Student: The target is a macro domain-containing protein, with this sequence: MNIDIIVGDITALDVDAIVNAANSTLLGGGGVDGAIHRAAGPRLMEACLAIPELSPGVRCPTGEARITAGFDLKARYIIHTVGPIWLGGQSGEPEQLASCYRQSLALATEYDLASIAFPAISCGVYGYPPHRAARVAVRTLLDAPEGGPSVVRVCCFSEDMAATWREALSGAR

The starting binder is a nanobody: DVQLQASGGGSVQAGGSLRLSCVASQNISDAYSLGWYRQVPGSQRERVALIRDDSIIYAGSVEGRFTISRDNAKNSIYLQMNNLKPEDSAVYYCRAIFDGIYWGQGTQVTVSS

Modelled complex:
């Protein structure tokens, strides 16, 4: 597994899948979720509506992932995952965040994907402290089973976020 | 709904050859990935060979002995298995990935010494 930390627009990446930091409805939102929906086009909403609800309003519980086509994106697929809202770290948030990365990689392996790009899951309005989130993410990626994507990117929206993630990656190797 | 029909399994002595076939109900030229997997009872399915875009990938244990191919006109995927060994005995499954993942029914391959 080759892990790269980049700064850029995740919706423009030419990878097999991009990961969407979604909410549990999977019907769009702000931030990267909104950008992905705009870039992928309206068929993405149709695909998300077709994903079964587990309970009213919940298509994907926190810590889980679901896959759709990429539609108008360069990426062939979108993996939608729901990160935890940060409540101080004692409500299972580290385990839920690790599960996002683990389940996204499991879907990528199931679909024979060679490359995947992650956003900084939960580090936007969900408020997960970046250093803590980066540590969880990097440990989960490095511990991933063999047979998954050989190319893994973490796509950050700022150089400050990228520096945080590069530091975590260096410290975990 | 995509259907895959695998065939060509059977019993063969070590060193022999078999050719597996898989016919799809949907145009395979539209597939992102086409492949063959095998499973021994009590184990996970393992990837044997796949075609993904312009690339062909083989498991190390079969490289040089097995050849995956496709015939878009016949809507078919093939696995030519040469120099078969007893450890190649398994149920073989074809798989195609379009918007989702579709599996064929298994075909048994048994290699005796």
């Amino acid at each position: 597994m080759n892990i790269d930390i980049i700064v850029g627009d995740i919706t423009a990446l030419d990878v097999d899948a991009i990961v969407n930091a979604a909410n549990s409805t999977l019907l769009g939102g702000g931030g990267v979720d909104g950008a992905i929906h705009r870039a992928a086009g309206p068929r993405l909403m149709e695909a998300c509506l077709a994903i079964p609800e587990l309970s009213p309003g919940v298509r994907c519980p926190t810590g889980e992932a679901r896959i759709t086509a990429g539609f108008d994106l360069k990426a062939r697929y979108i993996i939608h995952t729901v990160g935890p809202i940060w409540l101080g770290g004692q409500s299972g948030e580290p385990e839920q965040l690790a599960s996002c990365y683990r389940q996204s990689l499991a879907l990528a392996t199931e679909y024979d994907l060679a490359s995947i790009a992650f956003p900084a899951i939960s580090c936007g309005v969900y408020g997960y402290p970046p250093h803590r989130a980066a540590r969880v993410a990097v440990r989960t990626l490095l511990d991933a089973p063999e047979g998954g994507p050989s190319v893994v990117r973490v796509c950050c929206f700022s150089e400050d976020m990228a520096a945080t993630w590069r530091e975590a990656l260096s410290g975990a190797r | 709904d995509v259907q895959l029909q695998a065939s060509g399994g059977g019993s063969v002595q070590a060193g022999g050859s078999l050719r597996l076939s898989c016919v799809a109900s949907q145009n395979i030229s539209d597939a992102y990935s086409l492949g063959w997997y095998r499973q021994v009872p009590g184990s996970q399915r393992e990837r044997v060979a796949l075609i993904r875009d312009d690339s062909i990938i083989y498991a190390g244990s079969v490289e040089g002995r097995f050849t995956i191919s496709r015939d878009n006109a016949k809507n078919s995927i093939y696995l030519q298995m040469n120099n078969l060994k007893p450890e190649d005995s398994a149920v073989y499954y074809c798989r195609a990935i379009f918007d989702g993942i579709y599996w064929g029914q298994g075909t048994q391959v048994t290699v005796s010494s």

Where do they meet?

Tutor: The site includes the target's helical Glu110 and Tyr111, strand residues Ala69 and Tyr77, and loop residues Asp16, Arg76, Asp112, Leu113 and Ala114. All three of the nanobody's CDR loops take part, as does its framework, and its Arg47, Arg52 and Arg95 converge on the target's Asp112. Numbering is sequential along each chain, not by an antibody scheme. Every structure and effect on binding here is computed, and none is measured.

Student: What does Y32N, in CDR1, do?

Tutor: It is predicted to stabilize the complex and becomes the parent sequence, the base for further mutations. Tyr32 hydrogen bonds to the target's Asp16 and lies against Arg76, Tyr77 and Leu113. The smaller Asn32 touches and hydrogen bonds to the target's Tyr77, while neighbouring Ser33 settles against the target's Asp112.

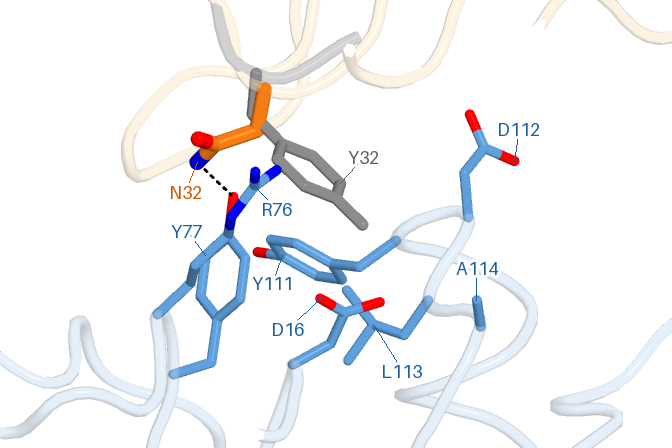
Y32N is shown near Asp16, Arg76 and Tyr77, with the old side chain gray, the new one orange and target residues blue. The close-ups each come from a single predicted structure, whose polar contacts are dashed; only those that persist from model to model count as bonds in the text.

Student: And I97V, in CDR3?

Tutor: This variant is predicted to bind more tightly, so it is carried forward. Ile97 touches the target's Tyr111 and Asp112, whereas valine, one carbon smaller, touches only Tyr111. The binder's Asn32 also trades its hydrogen bond to the target's Tyr77 for bonds to Arg76 and the Tyr111 backbone. Trimming the side chain may let the loops seat better.

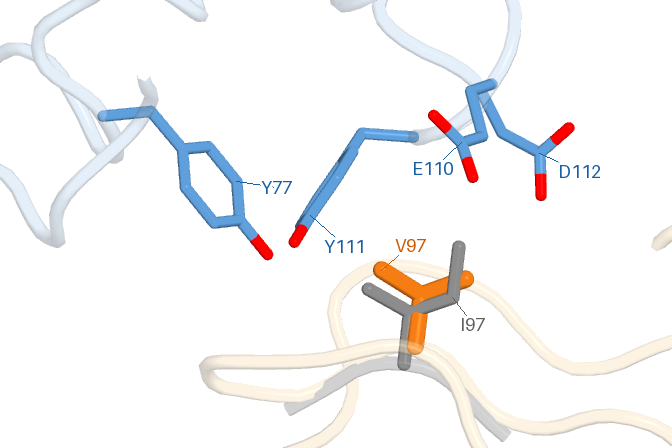
I97V is shown with the target's Tyr77, Tyr111 and Asp112.

Student: What if N32Y now restores the tyrosine?

Tutor: That is expected to hurt, and Asn32 stays. Tyrosine rests against the target's Arg76 and Tyr77 without asparagine's hydrogen bonds, and the binder's Ser33 loses its packing against the target's Asp112. The preference for asparagine over tyrosine thus holds with either residue at 97.

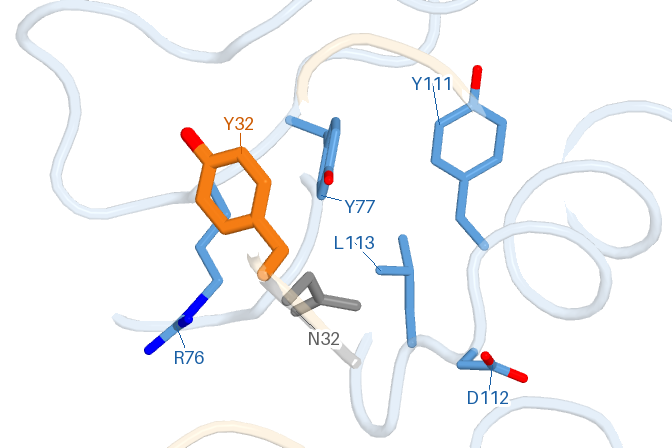
N32Y is shown beside the target's Arg76, Tyr77 and Tyr111.

Student: How about S33Y, next door?

Tutor: It is predicted to destabilize the complex severely and is dropped. Ser33 sits against the target's Asp112 and hydrogen bonds to it. With tyrosine, the nanobody has no reliable placement. Both side chains carry a hydroxyl, so the likely problem is fitting a large ring into serine's space.

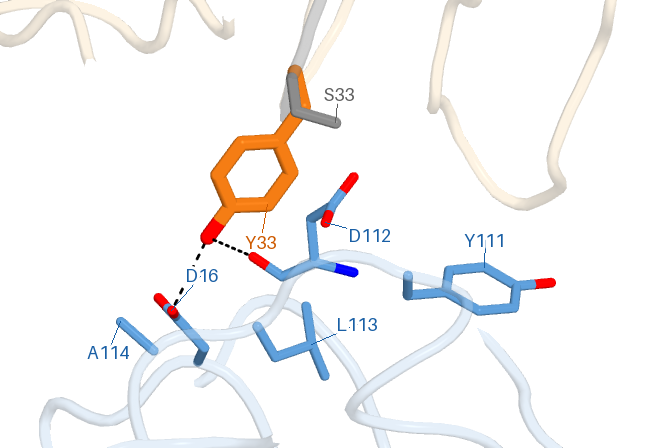
S33Y is shown with the target's Tyr111, Asp112 and Leu113.

Student: What happens with R52E, in CDR2?

Tutor: The nanobody is predicted to bind far more weakly, so the parent sequence stands. Arg52 hydrogen bonds to the backbone of the target's Asp112 and lies against that residue and Ala114. The glutamate variant cannot be positioned with confidence. Glutamate cannot donate that bond, and the nearby aspartate may repel it.

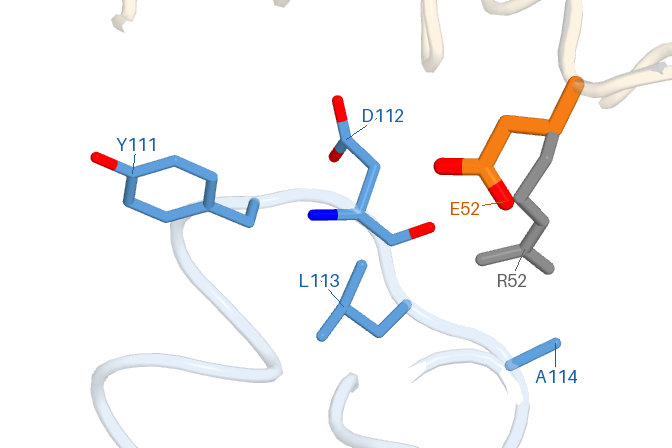
R52E is laid onto the parent's pose, near the target's Asp112 and Ala114.

Student: Back in CDR3, what does V97R do?

Tutor: It is expected to hurt badly and is not kept. Val97 rests on the target's Tyr111, while the arginine variant has no dependable binding arrangement. A long, charged side chain probably fits poorly where a compact hydrophobic one meets the aromatic residue, even with acidic target residues nearby.

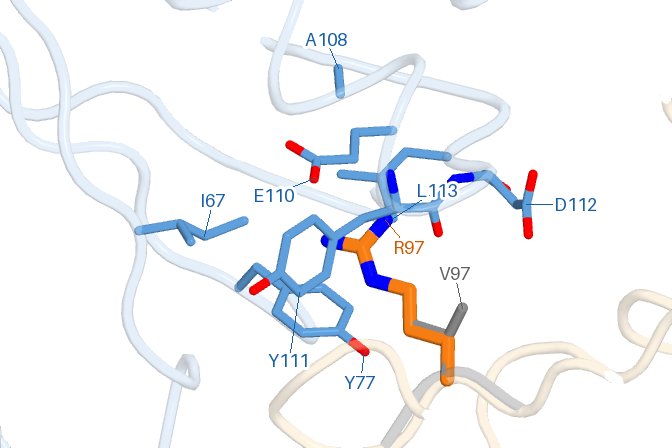
V97R is overlaid on the parent's pose, with the target's Glu110, Tyr111 and Asp112.

Student: And the opposite charge, V97D?

Tutor: This too is predicted to destabilize the complex greatly, leaving valine in place. No trustworthy arrangement emerges to replace valine's contact with the target's Tyr111. Aspartate is close to valine in size, which suggests that burying a charge here is costly even without extra bulk.

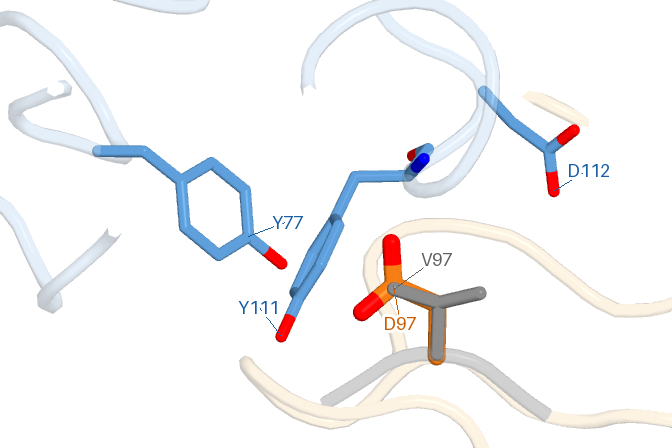
V97D is laid onto the parent's pose, with the target's Tyr77, Tyr111 and Asp112.

Student: What comes of D53G, in CDR2?

Tutor: This step is expected to help and gives a new parent sequence. Asp53 forms a salt bridge with the target's Arg76, and glycine makes no lasting contact. However, Arg76 gains a hydrogen bond with the backbone of the binder's Asp30, and the binder's Asn32 now packs against it instead of hydrogen bonding. That rearrangement, or glycine's backbone freedom, may outweigh the lost salt bridge.

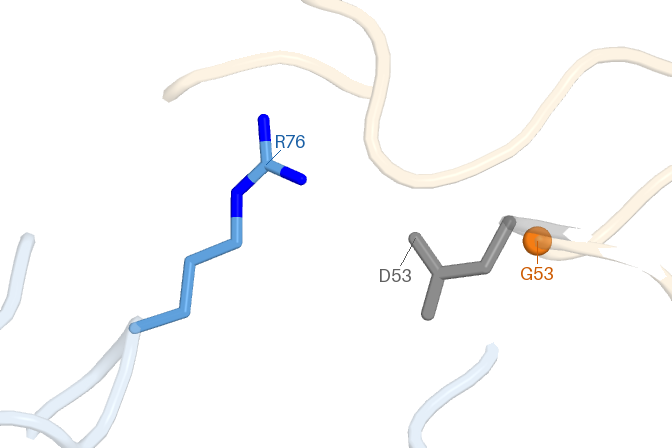
D53G is shown with the target's Arg76.

Student: What about I101V, in CDR3?

Tutor: The variant is predicted to bind more weakly, so Ile101 remains. Both side chains touch the target's Glu110 and Tyr111, though valine may fill the space less fully. Elsewhere, the target's Arg76 switches its hydrogen bond from the binder's Asp30 backbone back to Asn32.

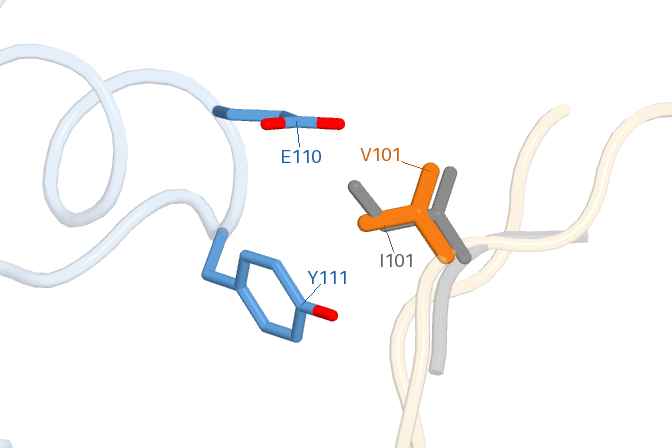
I101V is shown beside the target's Glu110 and Tyr111.

Student: And a larger residue there, I101F?

Tutor: Phenylalanine is expected to hurt a great deal and is discarded. Isoleucine lies against the target's helix at Glu110 and Tyr111, but with the ring the nanobody's position becomes uncertain. Taken with valine, this suggests a narrow preference for isoleucine's size and shape.

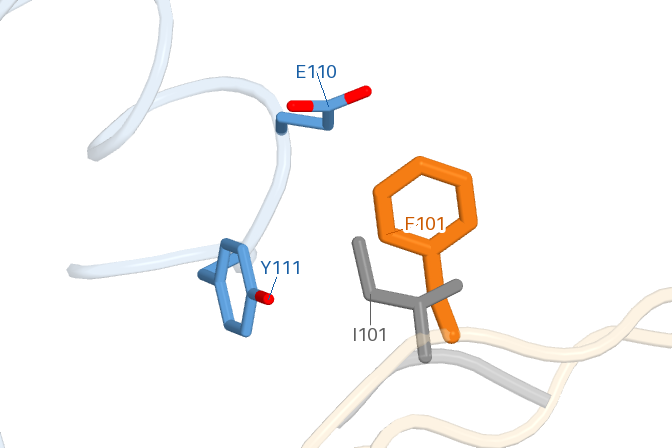
I101F is shown with the target's Glu110 and Tyr111.

Student: Returning to CDR1, what does N32F do?

Tutor: It is predicted to stabilize the complex and joins the parent sequence. Asn32 touches the target's Arg76 and Tyr77 and hydrogen bonds to the Tyr111 backbone. Phenylalanine gives up that bond but extends the packing to the target's Asp16, Asp112 and Leu113. The binder's Asp99 also gains a salt bridge with the target's Arg76, while the binder's Arg52 stops packing against Asp112.

Broader coverage may explain the gain, but a ring alone cannot, since tyrosine loses to asparagine. Tyrosine's hydroxyl may be awkward here, or D53G may have changed the setting. The two rings are never compared in the same background.

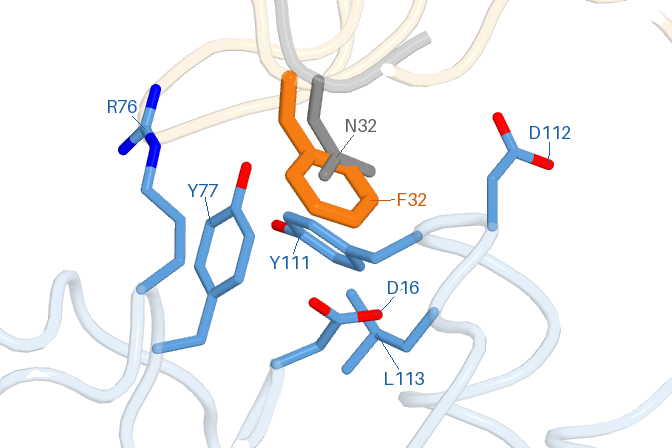
N32F is shown among the target's Asp16, Arg76, Tyr77, Asp112 and Leu113.

Student: How does R52D fare?

Tutor: This variant is predicted to bind much more weakly and is set aside. Arg52 still hydrogen bonds to the target's Asp112 backbone and touches Ala114, whereas aspartate yields no convincing complex. As with glutamate, the lost bond and a negative charge near Asp112 are plausible causes.

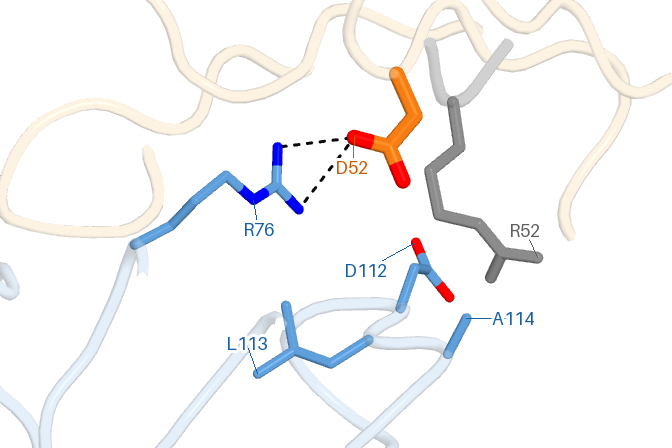
R52D is shown with the target's Arg76, Asp112 and Ala114.

Student: What about an uncharged replacement, R52V?

Tutor: It is also expected to hurt greatly, so arginine stays. Valine only grazes the target's Asp112, with neither the backbone bond nor the Ala114 contact. Repulsion therefore cannot explain every loss at this position, and arginine's reach and hydrogen bonding probably matter in themselves.

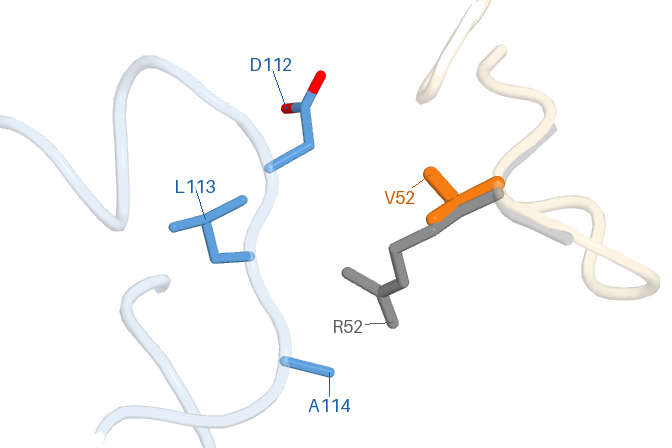
R52V is shown near the target's Asp112, Leu113 and Ala114.

Student: What does D99P do in CDR3?

Tutor: Proline is predicted to destabilize the complex sharply and is rejected. Asp99's salt bridge with the target's Arg76 disappears, and proline merely brushes Tyr77 and Tyr111. Those two target residues also lose their packing with the binder's Phe32 and Val97, respectively, although framework Tyr37 gains a hydrogen bond to the target's Asp112. Proline's constrained backbone may distort the loop.

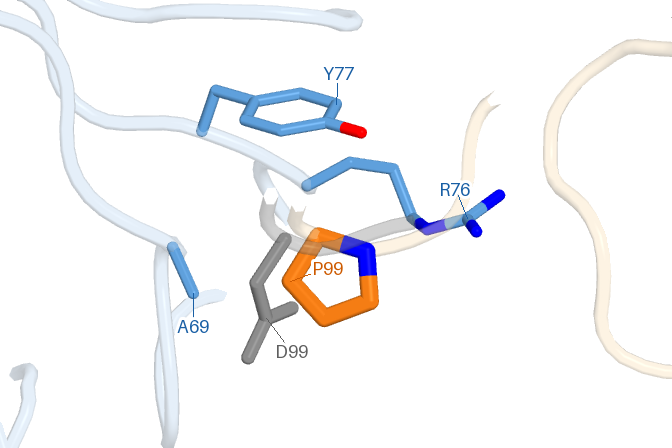
D99P is shown with the target's Ala69, Arg76 and Tyr77.

Student: And L50H, in CDR2?

Tutor: With histidine the nanobody is predicted to bind more weakly, so Leu50 is retained. Either residue lies against the target's Asp112, but the binder's Phe32 loses its contact with that aspartate. These small differences do not clearly explain the result.

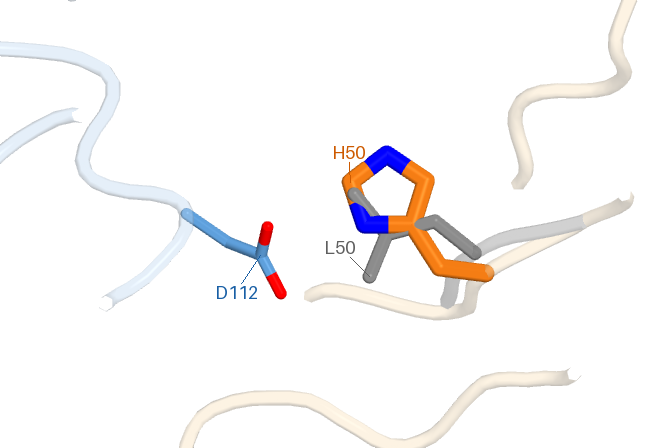
L50H is shown beside the target's Asp112.

Student: Which design comes out best overall?

Tutor: The one carrying Y32F, D53G and I97V relative to the start: DVQLQASGGGSVQAGGSLRLSCVASQNISDAFSLGWYRQVPGSQRERVALIRGDSIIYAGSVEGRFTISRDNAKNSIYLQMNNLKPEDSAVYYCRAVFDGIYWGQGTQVTVSS

It is predicted to bind far more tightly than the starting nanobody, and its interface is modelled with confidence.

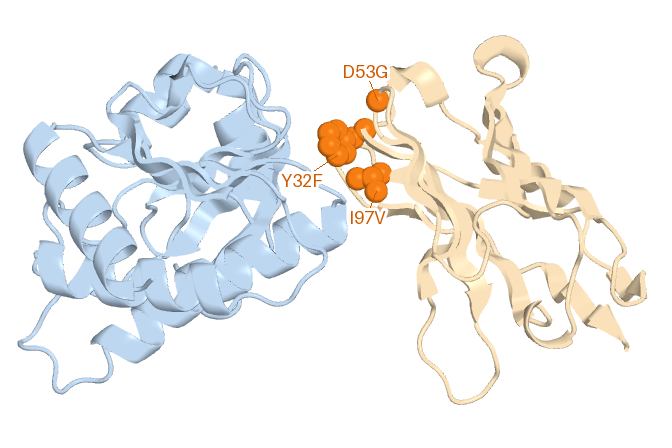
The final complex is shown with the target pale blue, the binder pale orange and the side chains changed by Y32F, D53G and I97V as orange spheres.

Student: So what does this target want from a binder?

Tutor: The predictions favor surrounding the target's Asp112 with salt bridges from the binder's Arg47 and Arg95, hydrogen bonds from a small Ser33 and a long Arg52, and packing from Leu50. The roles of Arg47 and Arg95 rest on contacts alone, as neither is mutated.

Against the target's Glu110 and Tyr111, they favor aliphatic binder residues of particular sizes: valine at 97 and isoleucine at 101. Around the target's Arg76 and Tyr77, they favor broad packing from the binder's Phe32, a backbone hydrogen bond from Phe98 and a salt bridge from Asp99, with glycine preferred to aspartate at 53.

In the binder, they argue against aromatic bulk at 33 or 101, either charge at 97, acidic residues or valine at 52, and proline at 99. Tyrosine at 32, histidine at 50 and valine at 101 carry smaller predicted costs.